# Tuning a minibinder against the phosphocarrier protein HPr

The target was HPr from Actinomycetes, a small protein that relays phosphoryl groups in bacterial sugar uptake. The site combined hydrophobic helical surface with polar loops and a few charged side chains.

Target sequence: MAERKVSVTSEVGLHARPAATFVQTAAKAPFDVTVAKAGGQPVNAKSILSVLALDVRQGESIVIRADGDGAEELLDQLAQIASAS

The starting minibinder, 93 residues long: SEFLSEEEMLEVLEELKAEMKRRAKRRIARKIKRLLEEDPEFTDEDAEREIKNFRKDLRNFKRMVRKERHRFKTKKAFRKSVLEAFDRFLEGQ

The predicted pose of the binder on its target:
């Protein structure tokens, strides 16, 4: 089980195009990927409805989890998407 | 029948279509008006590009939503989730 805590630095938070890119990237993985706000319940990172409903704003932290071959590389990619500005 | 059928999903999306279109149009119009008033370097060409990008993002959002029906058991739950996510989508525009 790989895990990454990420501070969301995008001005729009994890909304709009960053959220779409995040979900599309997670969806490519052949294993489950979850994302949560710090202290919150994890949701399926492959679902645009679930990710947008988290309502992650700029400056908030998320925890991304995955288990499988290539999970660390995926988490690197997802962290970069969430922290890009 | 445990999860939303394609027909039930399309019915919900058709019911929401006019309202979502109205909210999207209002959101982009307000954004463009604000930028024209507050940013002296924002041009009509910039406005055209913003509208084009917004339409592309909206098409992508709708495409992604169509893949979600299997996560819902009822039209009511799906409708609520789509509207909530759409509000978040619009806030990020």
């Amino acid at each position: 089980m790989a895990e990454r805590k990420v501070s969301v630095t995008s001005e729009v938070g994890l909304h709009a195009r960053p959220a779409a890119t995040f979900v599309q990237t997670a969806a490519k993985a052949p294993f489950d990927v979850t994302v949560a706000k710090a202290g919150g319940q994890p949701v399926n990172a492959k679902s645009i409805l679930s990710v947008l409903a988290l309502d992650v704003r700029q400056g908030e932290s998320i925890v991304i989890r995955a288990d499988g071959d290539g999970a660390e590389e995926l988490l690197d990619q997802l962290a970069q998407i969430a922290s890009a500005s | 029948s445990e999860f939303l059928s394609e027909e039930e999903m399309l019915e919900v999306l058709e019911e929401l279509k006019a309202e979502m279109k109205r909210r999207a149009k209002r959101r982009i119009a307000r954004k463009i008006k604000r930028l024209l008033e507050e940013d002296p370097e924002f041009t009509d060409e910039d406005a055209e590009r913003e509208i084009k990008n917004f339409r592309k993002d909206l098409r992508n959002f709708k495409r992604m939503v169509r893949k979600e029906r299997h996560r819902f058991k009822t039209k009511k739950a799906f409708r609520k989730s789509v509207l909530e996510a759409f509000d978040r989508f619009l806030e990020g525009q």

HPr's Ile48, Leu49 and Leu52 formed a greasy patch beside Ala20 and Val23, bordered by His15, Arg17, Gln24, Ser47, Asp55 and Arg57. The binder met it with its second and third helices and the loop between them.

All structures and outcomes here came from computer prediction, with nothing measured in an assay. A script chose the mutations, and each mutant was compared with the incumbent, the best design up to that point.

## 1. Tyrosine in place of Ala85

Ala85, on the binder's third helix, sat against the target's Leu49 and Leu52. With tyrosine there, predicted affinity worsened sharply. No reliable bound structure emerged, probably because a space suited to a methyl group could not take an aromatic ring.

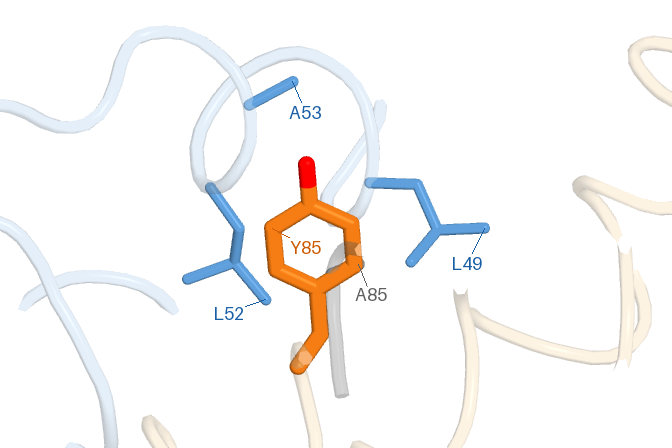
Tyrosine in place of Ala85 near the target's Leu49, Leu52 and Ala53, with the old side chain gray, the new one orange and target residues blue. In every panel, a dashed line is a polar contact in that particular model; the text counts only contacts that most of the models share.

## 2. Asparagine in place of Arg88

Arg88, on the same helix, lay against HPr's His15 and Leu52 and formed a salt bridge with its Asp55, though close to the positive Arg57. The predicted binding outlook was negative. The binder docked differently, with Asn88 touching the target's Val43 and hydrogen bonding to Ser50. Short, neutral asparagine presumably could not hold the original arrangement.

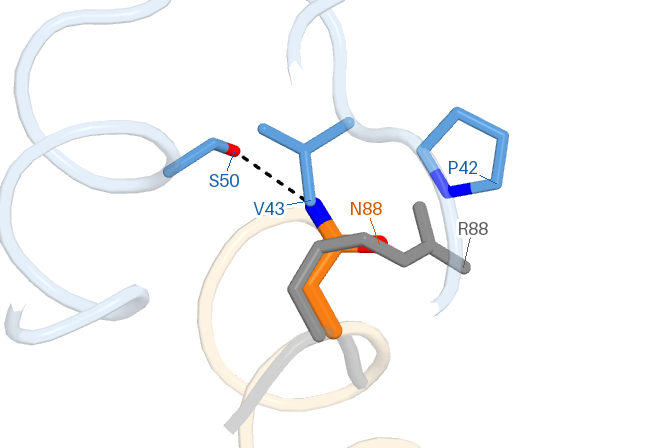
Asparagine in place of Arg88 near HPr's Pro42, Val43 and Ser50, with the old binder laid onto the new pose.

## 3. Glutamate in place of Asp57

Asp57, on the second helix, formed a salt bridge with the target's Arg17. Glutamate probably impaired binding severely, according to the prediction, and left the docking uncertain. The charge was unchanged, so side-chain length may have mattered, but no contacts were available to confirm that.

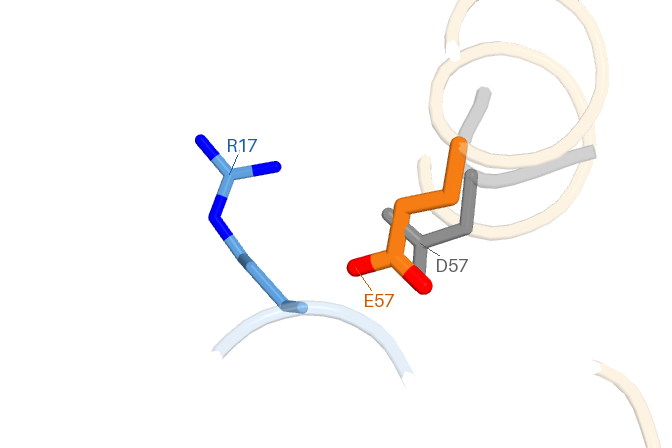
Glutamate in place of Asp57 beside the target's Arg17.

## 4. Arginine in place of Phe61, proline in place of Glu91

Phe61, on the second helix, rested on HPr's Leu52. Glu91, on the third, paired with the target's Arg57 while sitting near its negative Asp55. Against the incumbent, this mutant lost heavily on predicted affinity and had no dependable pose. A charge on the greasy patch or a proline in a helix could each have been responsible.

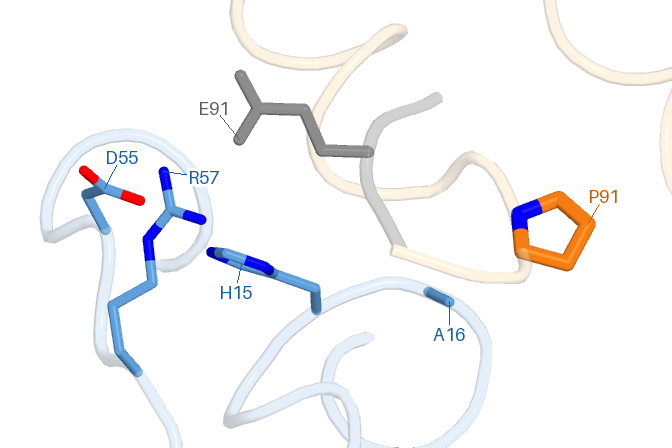
Proline in place of Glu91, laid onto the earlier pose near HPr's His15, Ala16, Asp55 and Arg57.

## 5. Arginine in place of Phe61, methionine in place of Glu91

The same ring on the target's Leu52 and the same salt bridge to its Arg57 were replaced. Following these mutations, the binder was expected to bind far less tightly, again without a settled pose. Methionine suits helices, so proline was not needed for the collapse. Arg61 was a natural suspect, although both mutants also gave up Glu91.

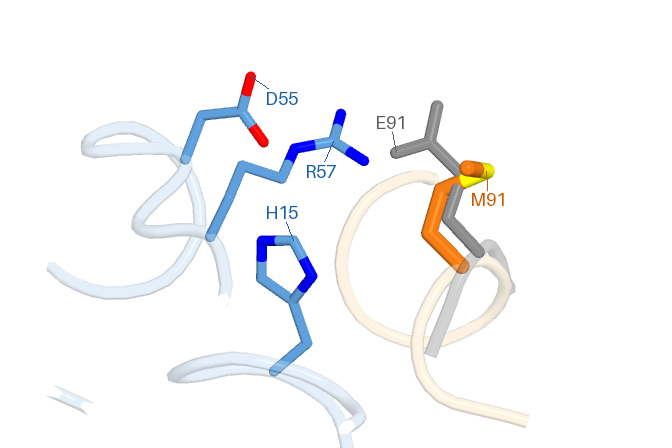
Methionine in place of Glu91, laid onto the earlier pose near HPr's His15, Asp55 and Arg57.

## 6. Arginine in place of Phe78

Phe78, on the third helix, only grazed the target's Leu49. Computed affinity fell steeply, and the complex could not be placed with confidence. So light a contact hardly explained this; the ring may also have supported the binder's own hydrophobic core.

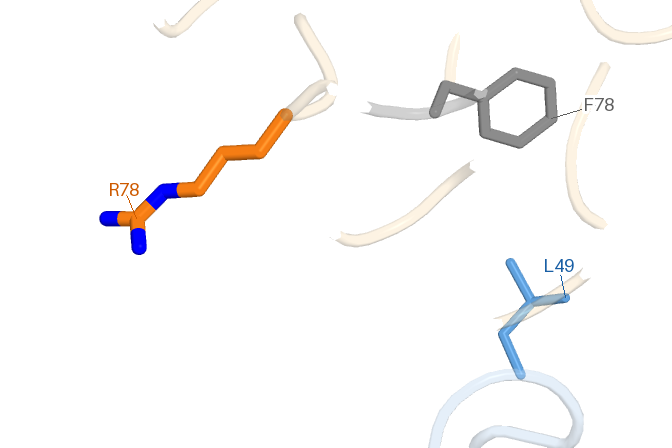
Arginine in place of Phe78, laid onto the earlier pose beside HPr's Leu49.

## 7. Valine in place of Phe61

This mutation exchanged the ring on HPr's Leu52 for a smaller hydrophobic group. The modelled outlook for binding was unfavorable. Val61 lost that contact and merely brushed the target's Ala20, while nearby contacts shifted. Valine apparently lacked the reach to cover the patch.

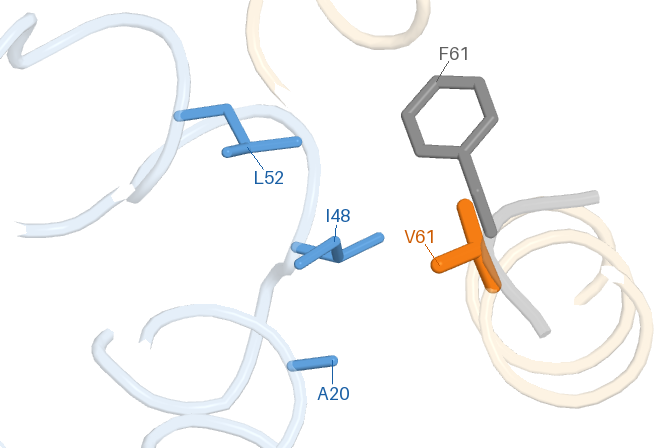
Valine in place of Phe61 with the target's Ala20, Ile48 and Leu52.

## 8. Alanine in place of Asn60, leucine in place of Met64

On the second helix, Asn60 hydrogen bonded to HPr's Gln24, and Met64 nestled among its Ala20, Val23, Gln24 and Ile48. The pair probably made little difference to predicted binding, and the incumbent stayed.

Leu64 kept methionine's partners, while Ala60 gave up the hydrogen bond. The binder's Arg88 traded its salt bridge for hydrogen bonds to the target's backbone. Either both mutations were tolerated or their effects cancelled.

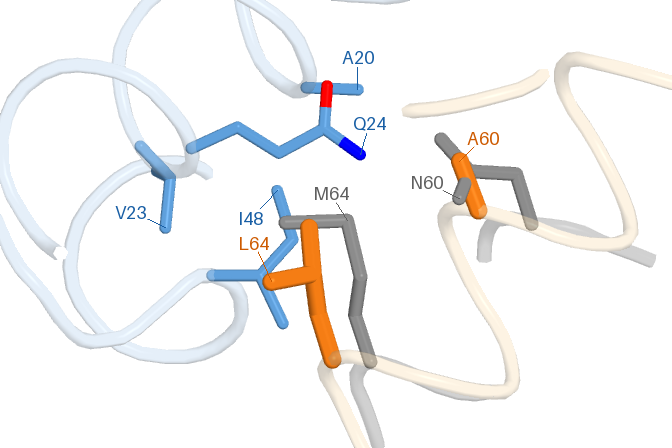
Alanine in place of Asn60 and leucine in place of Met64, with HPr's Ala20, Val23, Gln24 and Ile48.

## 9. Proline in place of Glu68

From the connecting loop, Glu68 lay against the target's Ser47, Ile48 and Leu49, hydrogen bonding to Ser47 and the backbone of Ile48. The proline mutant trailed the incumbent badly on predicted affinity, with no trustworthy pose. Proline's side chain cannot make those bonds, and it may also have distorted the loop.

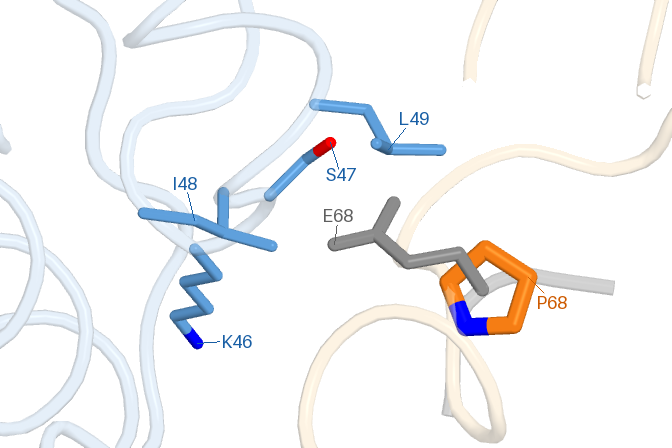
Proline in place of Glu68, laid onto the earlier pose near HPr's Lys46, Ser47, Ile48 and Leu49.

## 10. Serine in place of Gly92

Gly92, at the end of the third helix, skimmed HPr's Val12, His15 and Ala16. With serine, the binder was predicted to bind less tightly. Ser92 nevertheless pressed against His15 and hydrogen bonded to the backbone of Ala16. These gains did not explain the loss; perhaps the helix end needed glycine's flexibility.

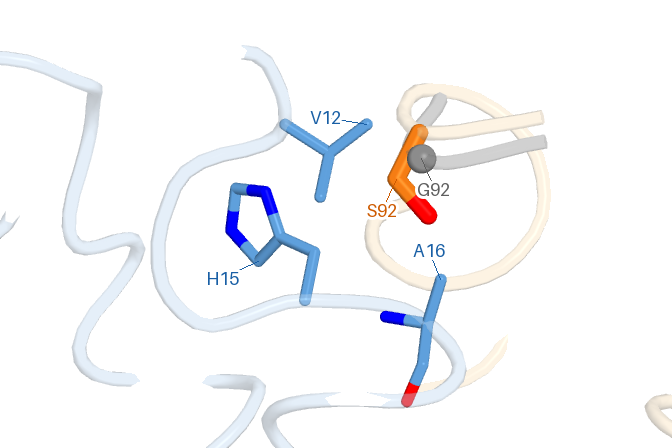
Serine in place of Gly92 with the target's Val12, His15 and Ala16.

## 11. Arginine in place of Glu68, serine in place of Glu84

Glu68 held the hydrogen bonds around HPr's Ser47, whereas Glu84, on the third helix, scarcely reached its Ala53. Predicted affinity dropped drastically, and no convincing complex formed. Arginine, a hydrogen bond donor, seemed a poor substitute for an acceptor, though Ser84 could have contributed.

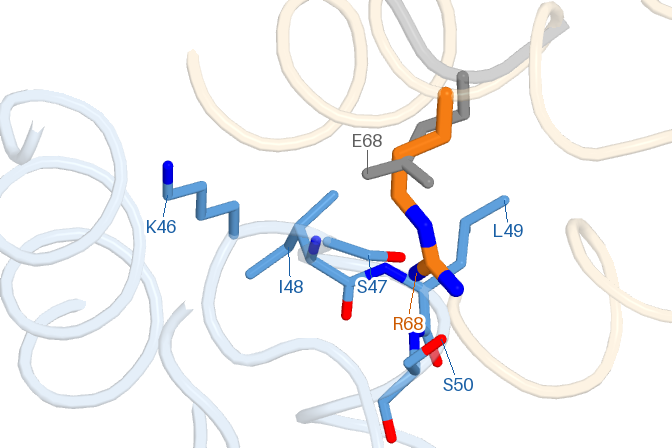
Arginine in place of Glu68, laid onto the earlier pose near HPr's Lys46 through Ser50.

## 12. Glutamate in place of Asn53

Asn53, on the second helix, made only glancing contact with the target's Arg17. The computed binding outlook was positive, and this mutant became the incumbent.

Glu53 still hardly touched Arg17, but attraction between opposite charges over a distance may have helped. Elsewhere some packing was lost, while the binder's Glu68, Arg71 and Arg88 gained hydrogen bonds to HPr's Leu49 backbone, Ser50 and Leu52 backbone, respectively.

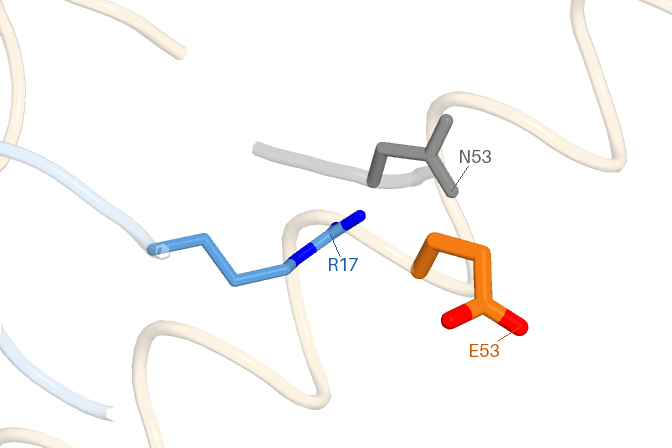
Glutamate in place of Asn53 near the target's Arg17.

## 13. Leucine in place of Phe61, tyrosine in place of Glu68

In the incumbent, Phe61 covered HPr's Ile48 and Leu52, and Glu68 bonded to its Ser47 and the backbone of Ile48 and Leu49. The prediction indicated that these mutations probably crippled binding, and it offered no firm pose. Losing the ring and losing the carboxylate were both plausible causes.

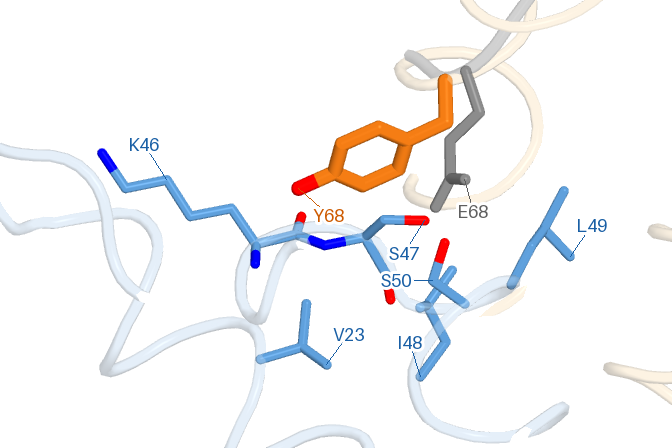
Tyrosine in place of Glu68, laid onto the earlier pose near HPr's Val23 and Lys46 through Ser50.

## 14. Aspartate in place of Glu68

This mutation shortened the acid bonded to the target's Ser47, Ile48 and Leu49. Against the incumbent, the mutant won on predicted affinity and took over, carrying Glu53 with it.

Asp68 kept the same contacts, and the binder's Arg71 and Gln93 actually lost some. Backbone NH groups at the start of a helix, as here on HPr, welcome a carboxylate, and the shorter side chain may have held one there with less flexibility to surrender.

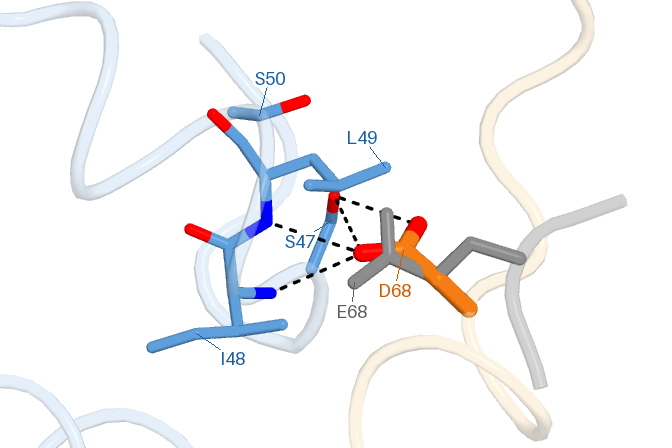
Aspartate in place of Glu68 with HPr's Ser47, Ile48, Leu49 and Ser50.

## 15. Alanine in place of Val65

Val65, on the second helix, leaned on the target's Leu49. After this mutation, the binder was expected to hold HPr much more weakly. Ala65 only just reached Ile48 and Leu49, suggesting that the missing methyl groups left a gap over the patch.

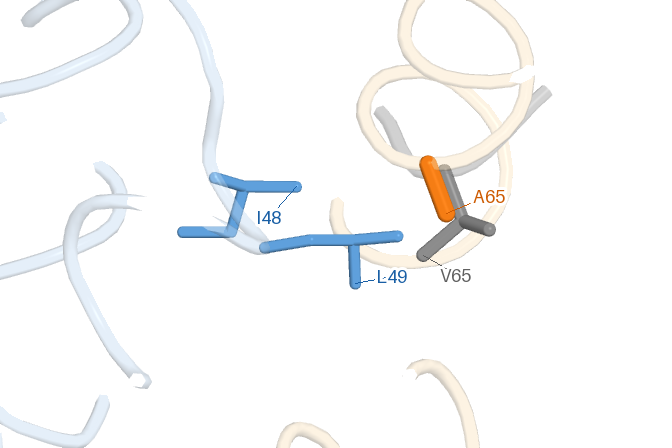
Alanine in place of Val65 with the target's Ile48 and Leu49.

## 16. Leucine in place of Arg88

Besides touching HPr's His15 and Leu52 and pairing with its Asp55, Arg88 now hydrogen bonded to the backbone of Ala16, Leu52 and Ala53. Modelled affinity worsened. Leu88 kept the packing on His15 and Leu52 but none of the polar bonds, implying that arginine's charged tip mattered as well as its greasy stem.

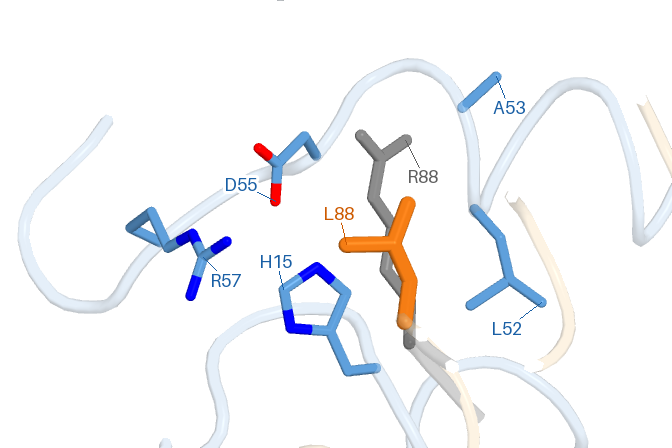
Leucine in place of Arg88 with HPr's His15, Leu52, Ala53, Asp55 and Arg57.

## 17. Glutamate in place of Ala18, leucine in place of Met64

Ala18, on the first helix, had no lasting contact with HPr, while Met64 touched the target's Ala20, Val23, Gln24 and Ile48. The predicted outlook for binding was favorable, and both mutations joined the incumbent.

Glu18 stayed clear of the target, and Leu64 kept every partner except Val23. The binder's Gln93 regained contact with HPr's Ala16 and the backbone of Arg17. Neither mutation was tried alone, and Leu64 had only tied when paired with Ala60, so the credit could not be assigned.

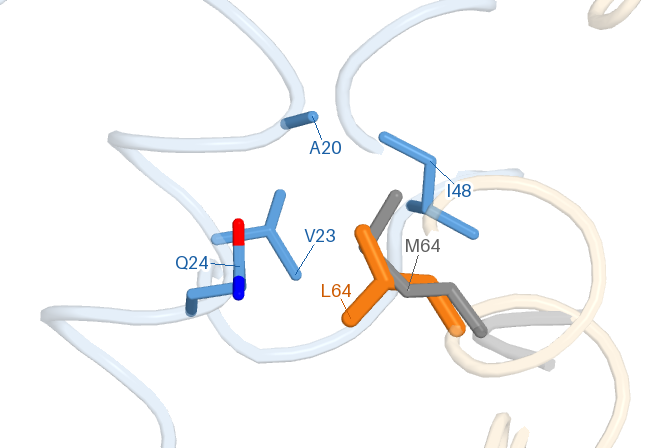
Leucine in place of Met64 with HPr's Ala20, Val23, Gln24 and Ile48.

## 18. Tyrosine in place of Ser81

Ser81, on the third helix, lightly touched the target's Leu49. Tyrosine probably did great harm to binding in the prediction, which found no credible pose. As at binder position 85, there seemed to be too little room for a ring.

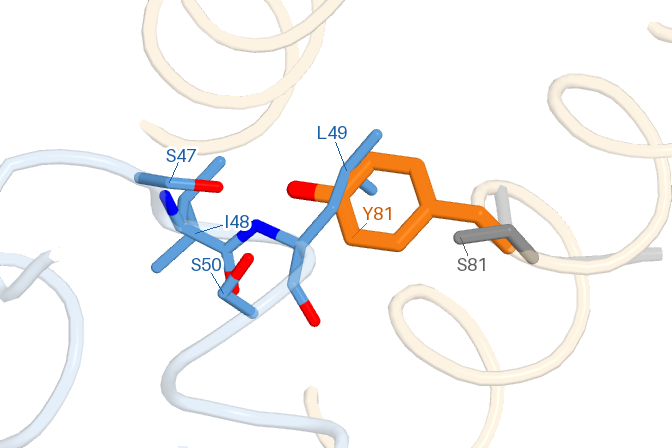
Tyrosine in place of Ser81, laid onto the earlier pose near HPr's Ser47 through Ser50.

## 19. Asparagine in place of Ser81, methionine in place of Arg88

Ser81 bordered HPr's Leu49, and Arg88 engaged its His15, Leu52, Ala53 and Asp55. This mutant lost to the incumbent by a wide margin on predicted affinity. Asn81 remained a marginal contact, while Met88 touched Leu52 and Asp55 without the polar bonds. That fitted the earlier losses at position 88, though Asn81 may have shared the blame.

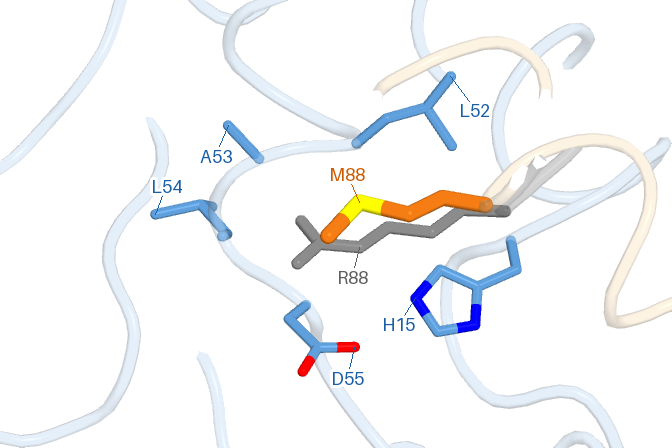
Methionine in place of Arg88 with HPr's His15 and Leu52 through Asp55.

## The best design and what HPr asked of it

The best design was mutant 17, with glutamate in place of Ala18 and Asn53, leucine in place of Met64 and aspartate in place of Glu68. Its interface was modelled with confidence, and its predicted binding far surpassed the starting design's.

Final sequence: SEFLSEEEMLEVLEELKEEMKRRAKRRIARKIKRLLEEDPEFTDEDAEREIKEFRKDLRNFKRLVRKDRHRFKTKKAFRKSVLEAFDRFLEGQ

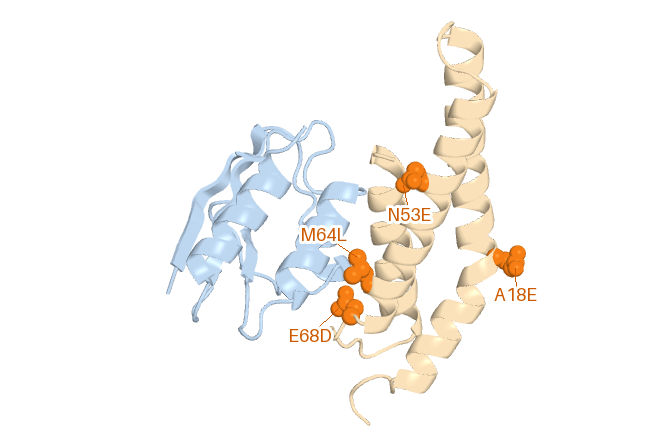
The final complex, with HPr pale blue, the binder pale orange and side chains that differ from the start as orange spheres.

The predictions favored a close hydrophobic cover over HPr's Ile48, Leu49 and Leu52. On the binder, that meant rings at Phe61 and Phe78, valine at 65, and leucine or methionine at 64, supported by Phe72 and Val82. Small side chains suited positions 81 and 85, as glycine did 92.

Around that core, they favored precisely placed charges: Asp68 against the target's Ser47 and the adjoining backbone, Asp57 and Glu53 toward its Arg17, and Arg88 reaching its Asp55 and the backbone of Leu52 and Ala53. They argued against shrinking the hydrophobic contacts, putting bulky rings or arginine against the greasy patch, removing the acid at 68 or the arginine at 88, and lengthening the acid at 57.